# Side-chain swaps in a minibinder against neurofascin

The target is an Ig-like C2-type domain of human neurofascin.

Target sequence: PTITKQSAKDHIVDPRDNILIECEAKGNPAPSFHWTRNSRFFNIAKDPRVSMRRRSGTLVIDFRSGGRPEEYEGEYQCFARNKFGTALSNRIRLQVS

Starting binder sequence: SAEKARQIIAEVKRVSEAAPRDLPYLVELHRRVVEEVLPGAVIRAEAVDHDGVYAITLSVTTAAGRRLSVLTFIDDNDVDVFVLPIS

Every structure and outcome here is a computed prediction, and none comes from a binding measurement.

1. What happens with V48A and F73I, when binder Val48 rests on target Phe41 and binder Phe73 lies among target His34, Phe41, Phe79 and Arg81? The candidate ranks far worse than the starting design, which remains the baseline. No reliable bound arrangement is predicted. Shrinking both side chains probably leaves the target's aromatic patch poorly covered, though their effects cannot be separated.

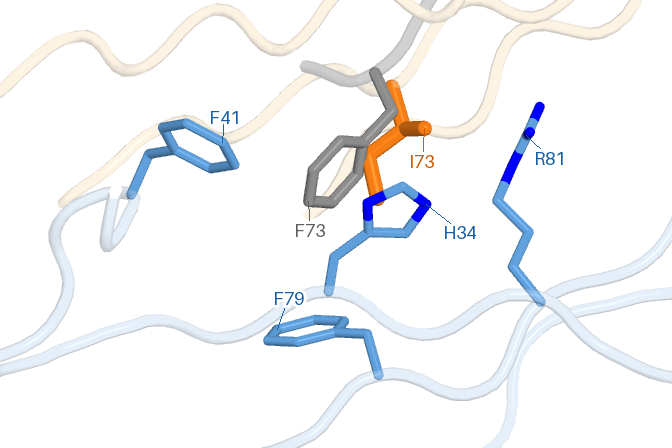
F73I beside target His34, Phe41, Phe79 and Arg81, with the old side chain gray, the new one orange and target residues blue. Each close-up shows one of several predicted models, with close polar atoms joined by dashes; a bond that most other predictions lack is treated as absent in the text.

2. Val53, on the binder's second strand, leans against target His34, so how does V53N fare? It ranks far worse. Asn53 makes no lasting contact, although binder Ser59 gains a hydrogen bond to target Arg40. A polar amide seems a poorer partner for the histidine ring than a nonpolar side chain.

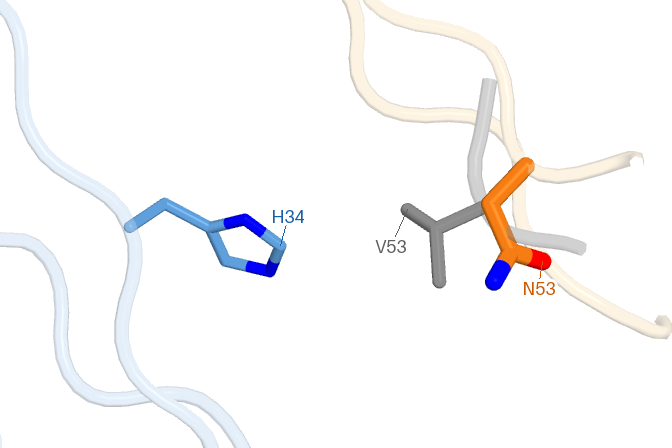
V53N beside target His34.

3. What does D75P do in the binder loop where Asp75 forms a salt bridge with target Arg81? The candidate ranks far worse and cannot be placed on the target with confidence. Proline removes the charge and restricts the backbone, and either could be responsible.

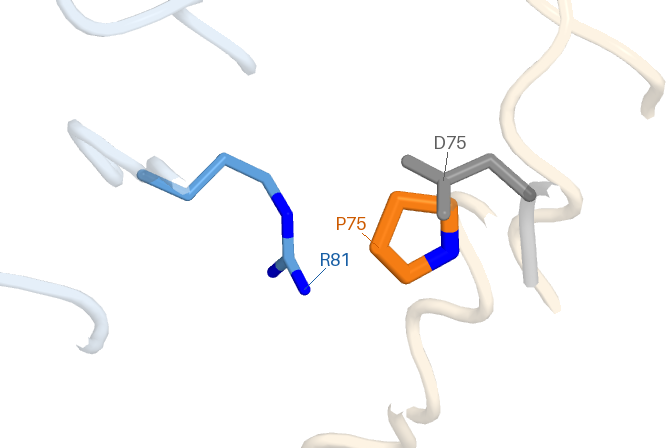
D75P beside target Arg81.

4. Ser59, on the binder's second strand, only grazes target Arg40, so what comes of S59L? This candidate ranks better and becomes the baseline. Leu59 lies against Arg40, while binder Thr57 gives up its contact with that residue. Leucine's longer, nonpolar side chain probably suits the hydrocarbon stem of the arginine.

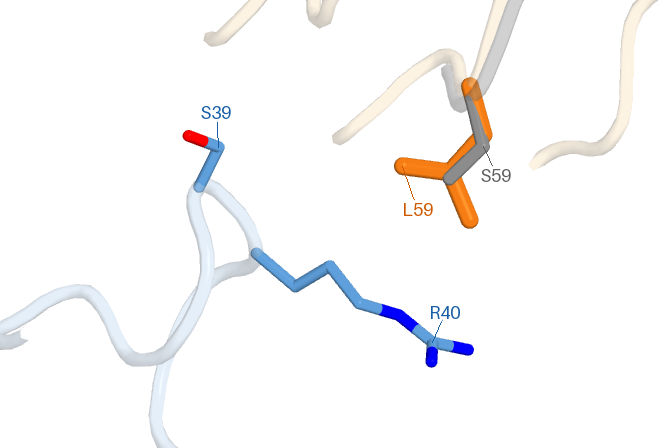
S59L beside target Ser39 and Arg40.

5. How does E46R fare on the binder's first strand, where Glu46 makes a salt bridge with target Arg40? It ranks far worse. Arg46 finds no stable partner, and the likely cost is the exchange of an attractive charge pair for a repulsive one.

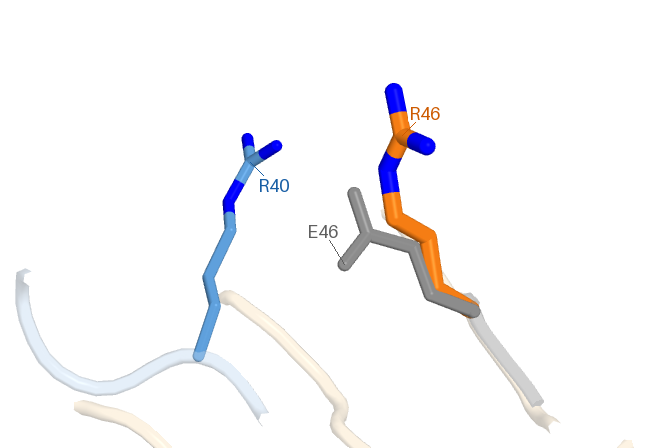
E46R beside target Arg40.

6. In the current baseline, binder Val53 just brushes target His34 and Arg81, so what does V53L bring? The candidate ranks better, and Leu53 joins Leu59 in the baseline. The new leucine settles against His34, although binder Asp80 loses its hydrogen bond to target Thr86. Extra nonpolar reach plausibly closes a gap that valine leaves.

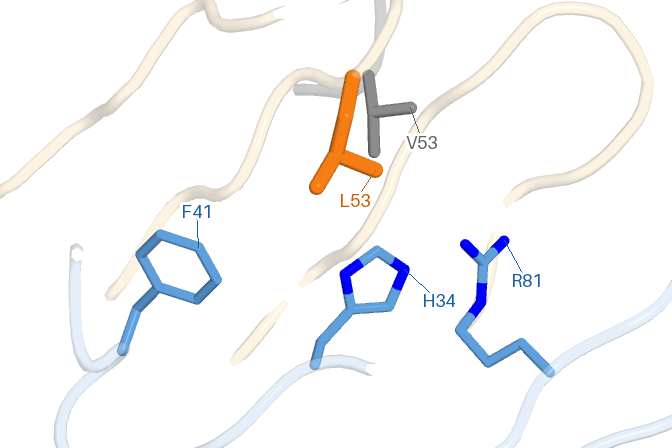
V53L beside target His34, Phe41 and Arg81.

7. What if L38E and L53E come together, replacing binder Leu38, a loop residue with no regular target contact, and binder Leu53, which sits on target His34? The pair ranks far worse. Neither glutamate holds on to the target. Binder Asp80 regains its bond to target Thr86, but binder Leu84 leaves target Phe79 and the backbone of binder Pro85 loses its bond to target Arg91. Lost nonpolar contact at position 53 would fit the V53N result, though L38E may contribute.

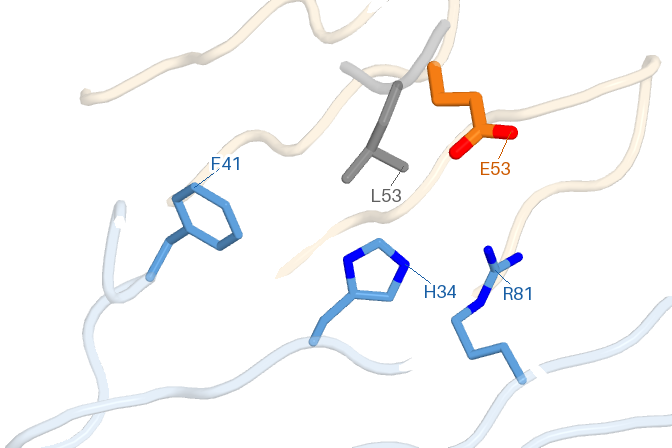
L53E beside target His34, Phe41 and Arg81.

8. How do L53H and F73W fare, given that binder Leu53 meets target His34 and binder Phe73 meets target His34, Phe41, Phe79 and Arg81? Together they rank far worse. His53 has no persistent contact, and Trp73 keeps only His34 and Arg81. Among other shifts, binder Leu71 moves from target Phe79 to Thr36 and Phe41, and binder Val48 loses Phe41. The bulkier ring, the more polar residue at 53, or both may disturb the fit.

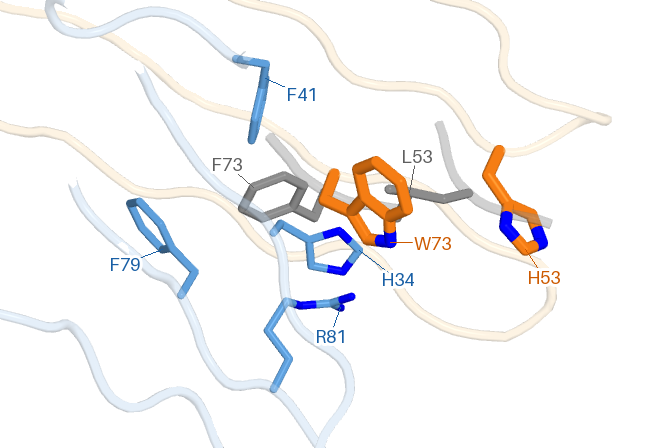
F73W and L53H beside target His34, Phe41, Phe79 and Arg81.

9. Phe82, on the binder's fourth strand, covers target Phe79, Thr86 and Leu88, so what follows from F82M? The swap ranks far worse. Met82 reaches only Phe79, and binder Val48 loses touch with target Asn43. A flexible chain apparently cannot span the surface that a broad, flat ring covers.

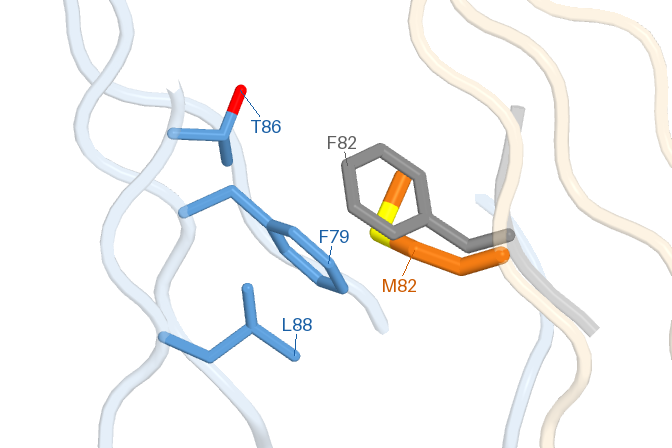
F82M beside target Phe79, Thr86 and Leu88.

10. What does F73V do alone on the binder's third strand, where Phe73 touches target His34, Phe41, Phe79 and Arg81? It ranks far worse. Val73 retains His34 and Arg81 but loses both phenylalanines, and the backbone bond from binder Pro85 to target Arg91 disappears. This single swap suggests that contact between the aromatic rings matters.

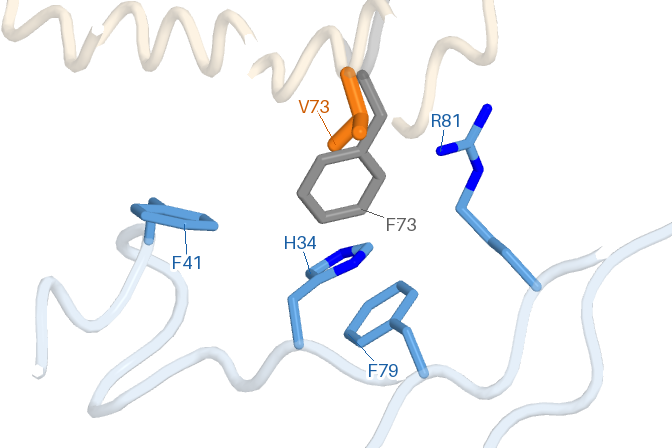
F73V beside target His34, Phe41, Phe79 and Arg81.

11. What about D78G and I86R in the binder's loops, where Asp78 skims target Arg81, Asn82 and Lys83, and binder Ile86 skims target Ser39? The candidate ranks better, and both swaps enter the baseline. Gly78 only brushes Arg81, while Arg86 rests against Ser39. Binder Asn77 now meets target Asn82 and Lys83 and hydrogen-bonds to the Lys83 backbone. Glycine may let the loop bend closer, but the gain could also come from Arg86.

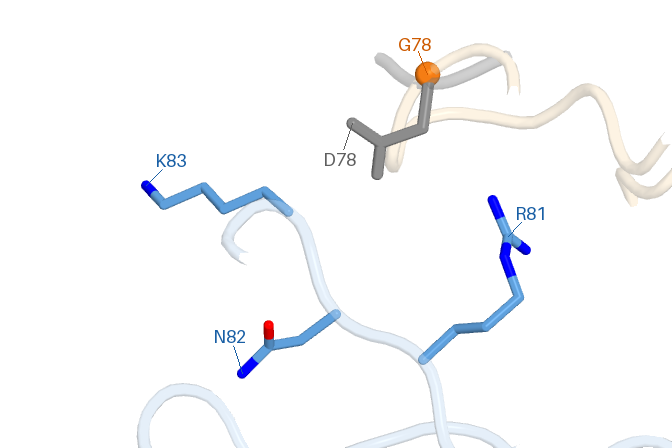
D78G beside target Arg81, Asn82 and Lys83.

12. Binder Leu71 sits against target Phe79 and binder Gly78 lightly touches target Arg81, so where do L71M and G78Y lead? This candidate ranks far worse, with no dependable model of the complex. Methionine might fit less snugly, or tyrosine might crowd the loop, but there are no contacts to settle the matter.

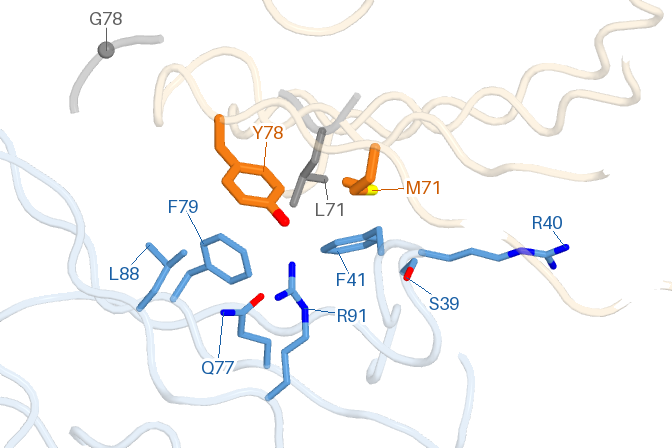
L71M and G78Y with target Ser39, Arg40, Phe41, Gln77, Phe79, Leu88 and Arg91.

13. What happens with E46S and D75S, when binder Glu46 and Asp75 form salt bridges with target Arg40 and Arg81, respectively? The result ranks worse. Ser46 hardly reaches Arg40, while Ser75 hydrogen-bonds to Arg81. Other contacts rearrange: binder Leu59 gains target Ser39, for example, and binder Ser69 loses its bond to that residue's backbone. Short, neutral serines probably replace only part of what the two acids provide.

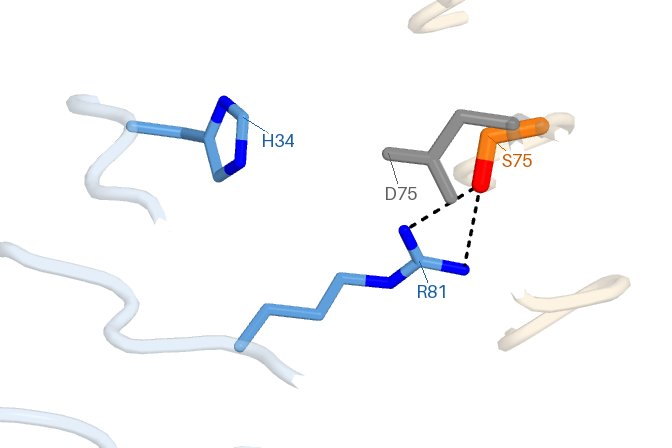
D75S beside target His34 and Arg81.

14. Leu84, on the binder's fourth strand, contacts target Ser39 and Phe79, so how does L84Y compare? It ranks far worse. Tyr84 keeps both partners, adds target Arg91 and hydrogen-bonds to target Gln77, while the backbone of binder Gly78 bonds to target Arg81. However, target Ser39 loses its hydrogen bond with the backbone of binder Pro85 and its contact with binder Arg86. The larger ring may displace the strand's end, at a cost the added contacts do not repay.

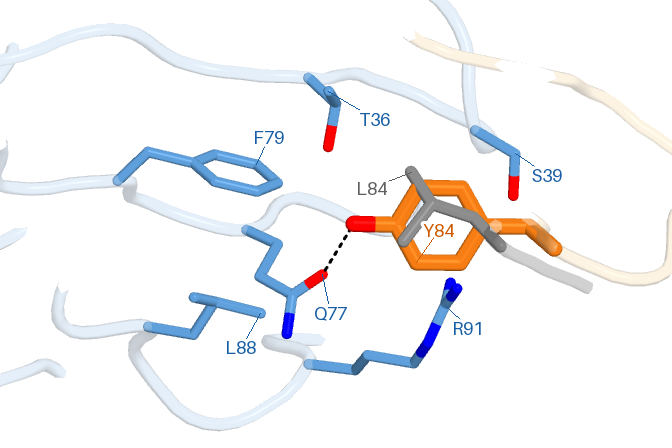
L84Y beside target Thr36, Ser39, Gln77, Phe79, Leu88 and Arg91.

15. What does N77D change, when binder Asn77 touches target Asn82 and Lys83 and hydrogen-bonds to the Lys83 backbone? The candidate ranks about the same, and the baseline keeps Asn77. Asp77 touches both residues without the hydrogen bond, while the backbone of binder Gly78 gains one to target Arg81. The loss and gain may roughly cancel.

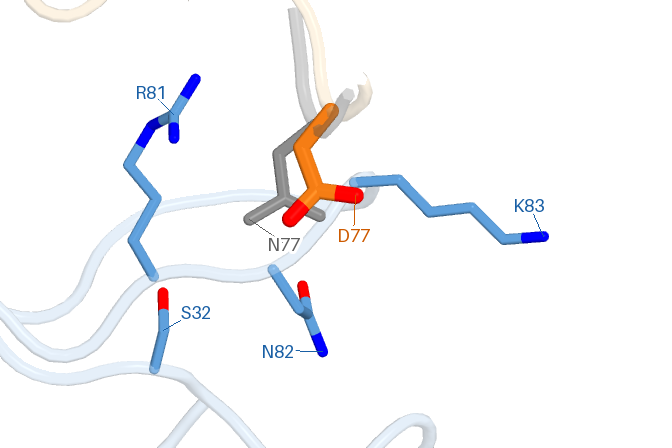
N77D beside target Ser32, Arg81, Asn82 and Lys83.

16. How do L53M and F73V fare, now that binder Leu53 spans target His34 and Phe41, and binder Phe73 touches those along with target Phe79 and Arg81? The pair ranks worse. Met53 holds only Phe41, and Val73 only His34 and Arg81. Binder Leu71 shifts from target Phe79 to Phe41, and binder Phe82 loses target Leu88. The missing ring is again a likely cause. The drop is smaller than for F73V alone, but the baselines differ, so methionine cannot be credited.

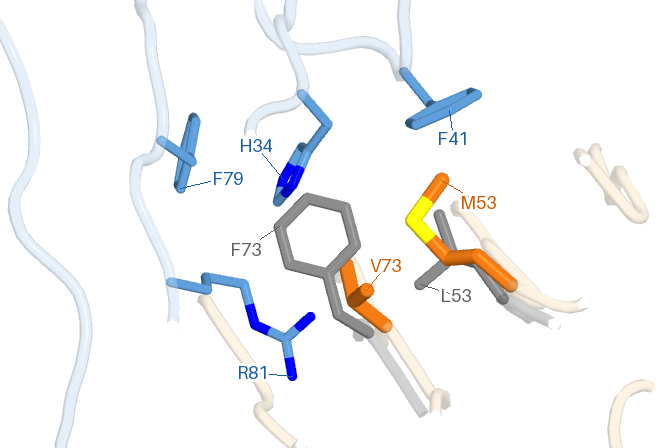
F73V and L53M beside target His34, Phe41, Phe79 and Arg81.

17. What if L53P and F73W replace the same two binder residues, which share target His34 and Phe41? This combination ranks far worse. Trp73 keeps all of phenylalanine's partners, but Pro53 has no consistent contact. Binder Glu46 loses its salt bridge to target Arg40, and binder Val48 leaves target Phe41 and Asn43. Proline may distort the second strand and its neighbor, although tryptophan could share the blame.

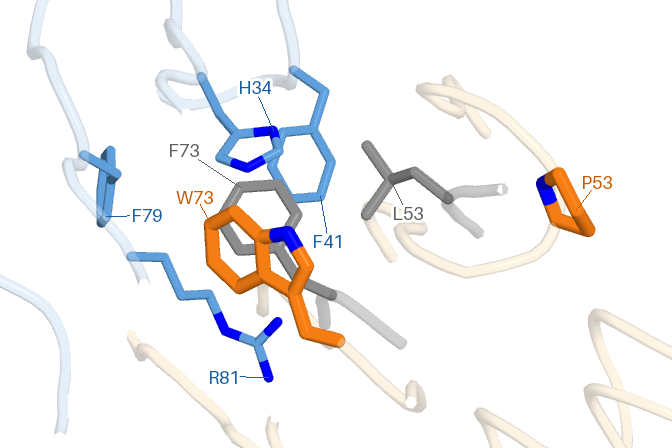
F73W and L53P beside target His34, Phe41, Phe79 and Arg81.

18. Binder Glu46 pairs with target Arg40 and binder Thr57 hydrogen-bonds to the backbone of target Phe41, so what do E46W and T57V do? The candidate ranks far worse. Trp46 lies against Arg40 without a salt bridge, and Val57 only grazes target Ser39 and Phe41. Binder Val48, His50 and Leu53 lose target Asn43, Ala45 and Phe41, respectively. Removing the charge and the hydroxyl together probably loosens this side of the binder's sheet.

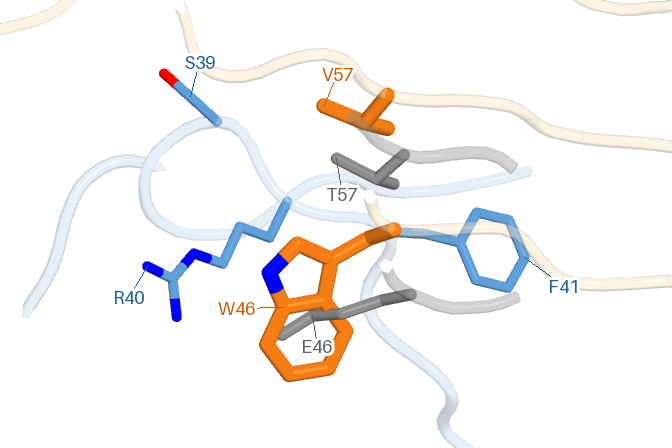
T57V and E46W beside target Ser39, Arg40 and Phe41.

The best design overall is candidate 11, which carries V53L, S59L, D78G and I86R. It ranks far better than the start, and its interface is predicted with confidence.

Final binder sequence: SAEKARQIIAEVKRVSEAAPRDLPYLVELHRRVVEEVLPGAVIRAEAVDHDGLYAITLLVTTAAGRRLSVLTFIDDNGVDVFVLPRS

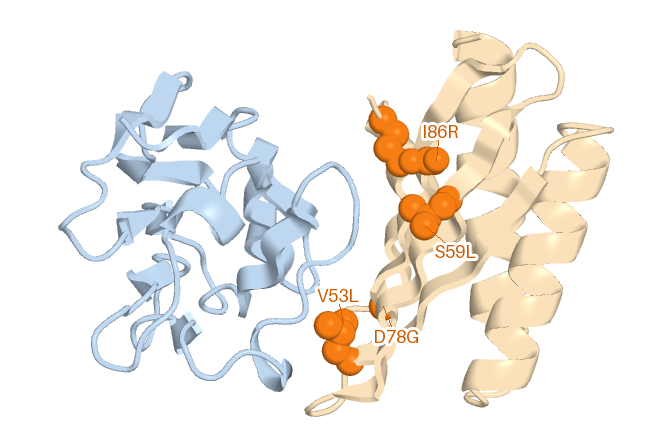
The whole final complex, with the target pale blue, the binder pale orange and the side chains that differ from the start as orange spheres.

Against this target, the predictions favor a nonpolar binder face over target His34, Phe41, Phe79 and Leu88. Phenylalanines at binder positions 73 and 82 carry much of it, and leucine is preferred at 53 and 84. Binder Val48 and Leu71 also cover the patch, though neither is tested alone.

Around that face, the predictions favor acids at binder positions 46 and 75, opposite target Arg40 and Arg81, and leucine at binder position 59 against Arg40. The best design also has binder Thr57, Ser69 and Asn77 hydrogen-bonded to the target backbone, although aspartate serves about as well at 77. Binder Gly78 and Arg86 are favored as a pair.

The predictions disfavor a polar residue at binder position 53, a positive charge at 46, proline at 75, tyrosine at 84, and loss of the ring at 73 or 82. Tryptophan at 73 appears only in paired swaps, and both rank far worse.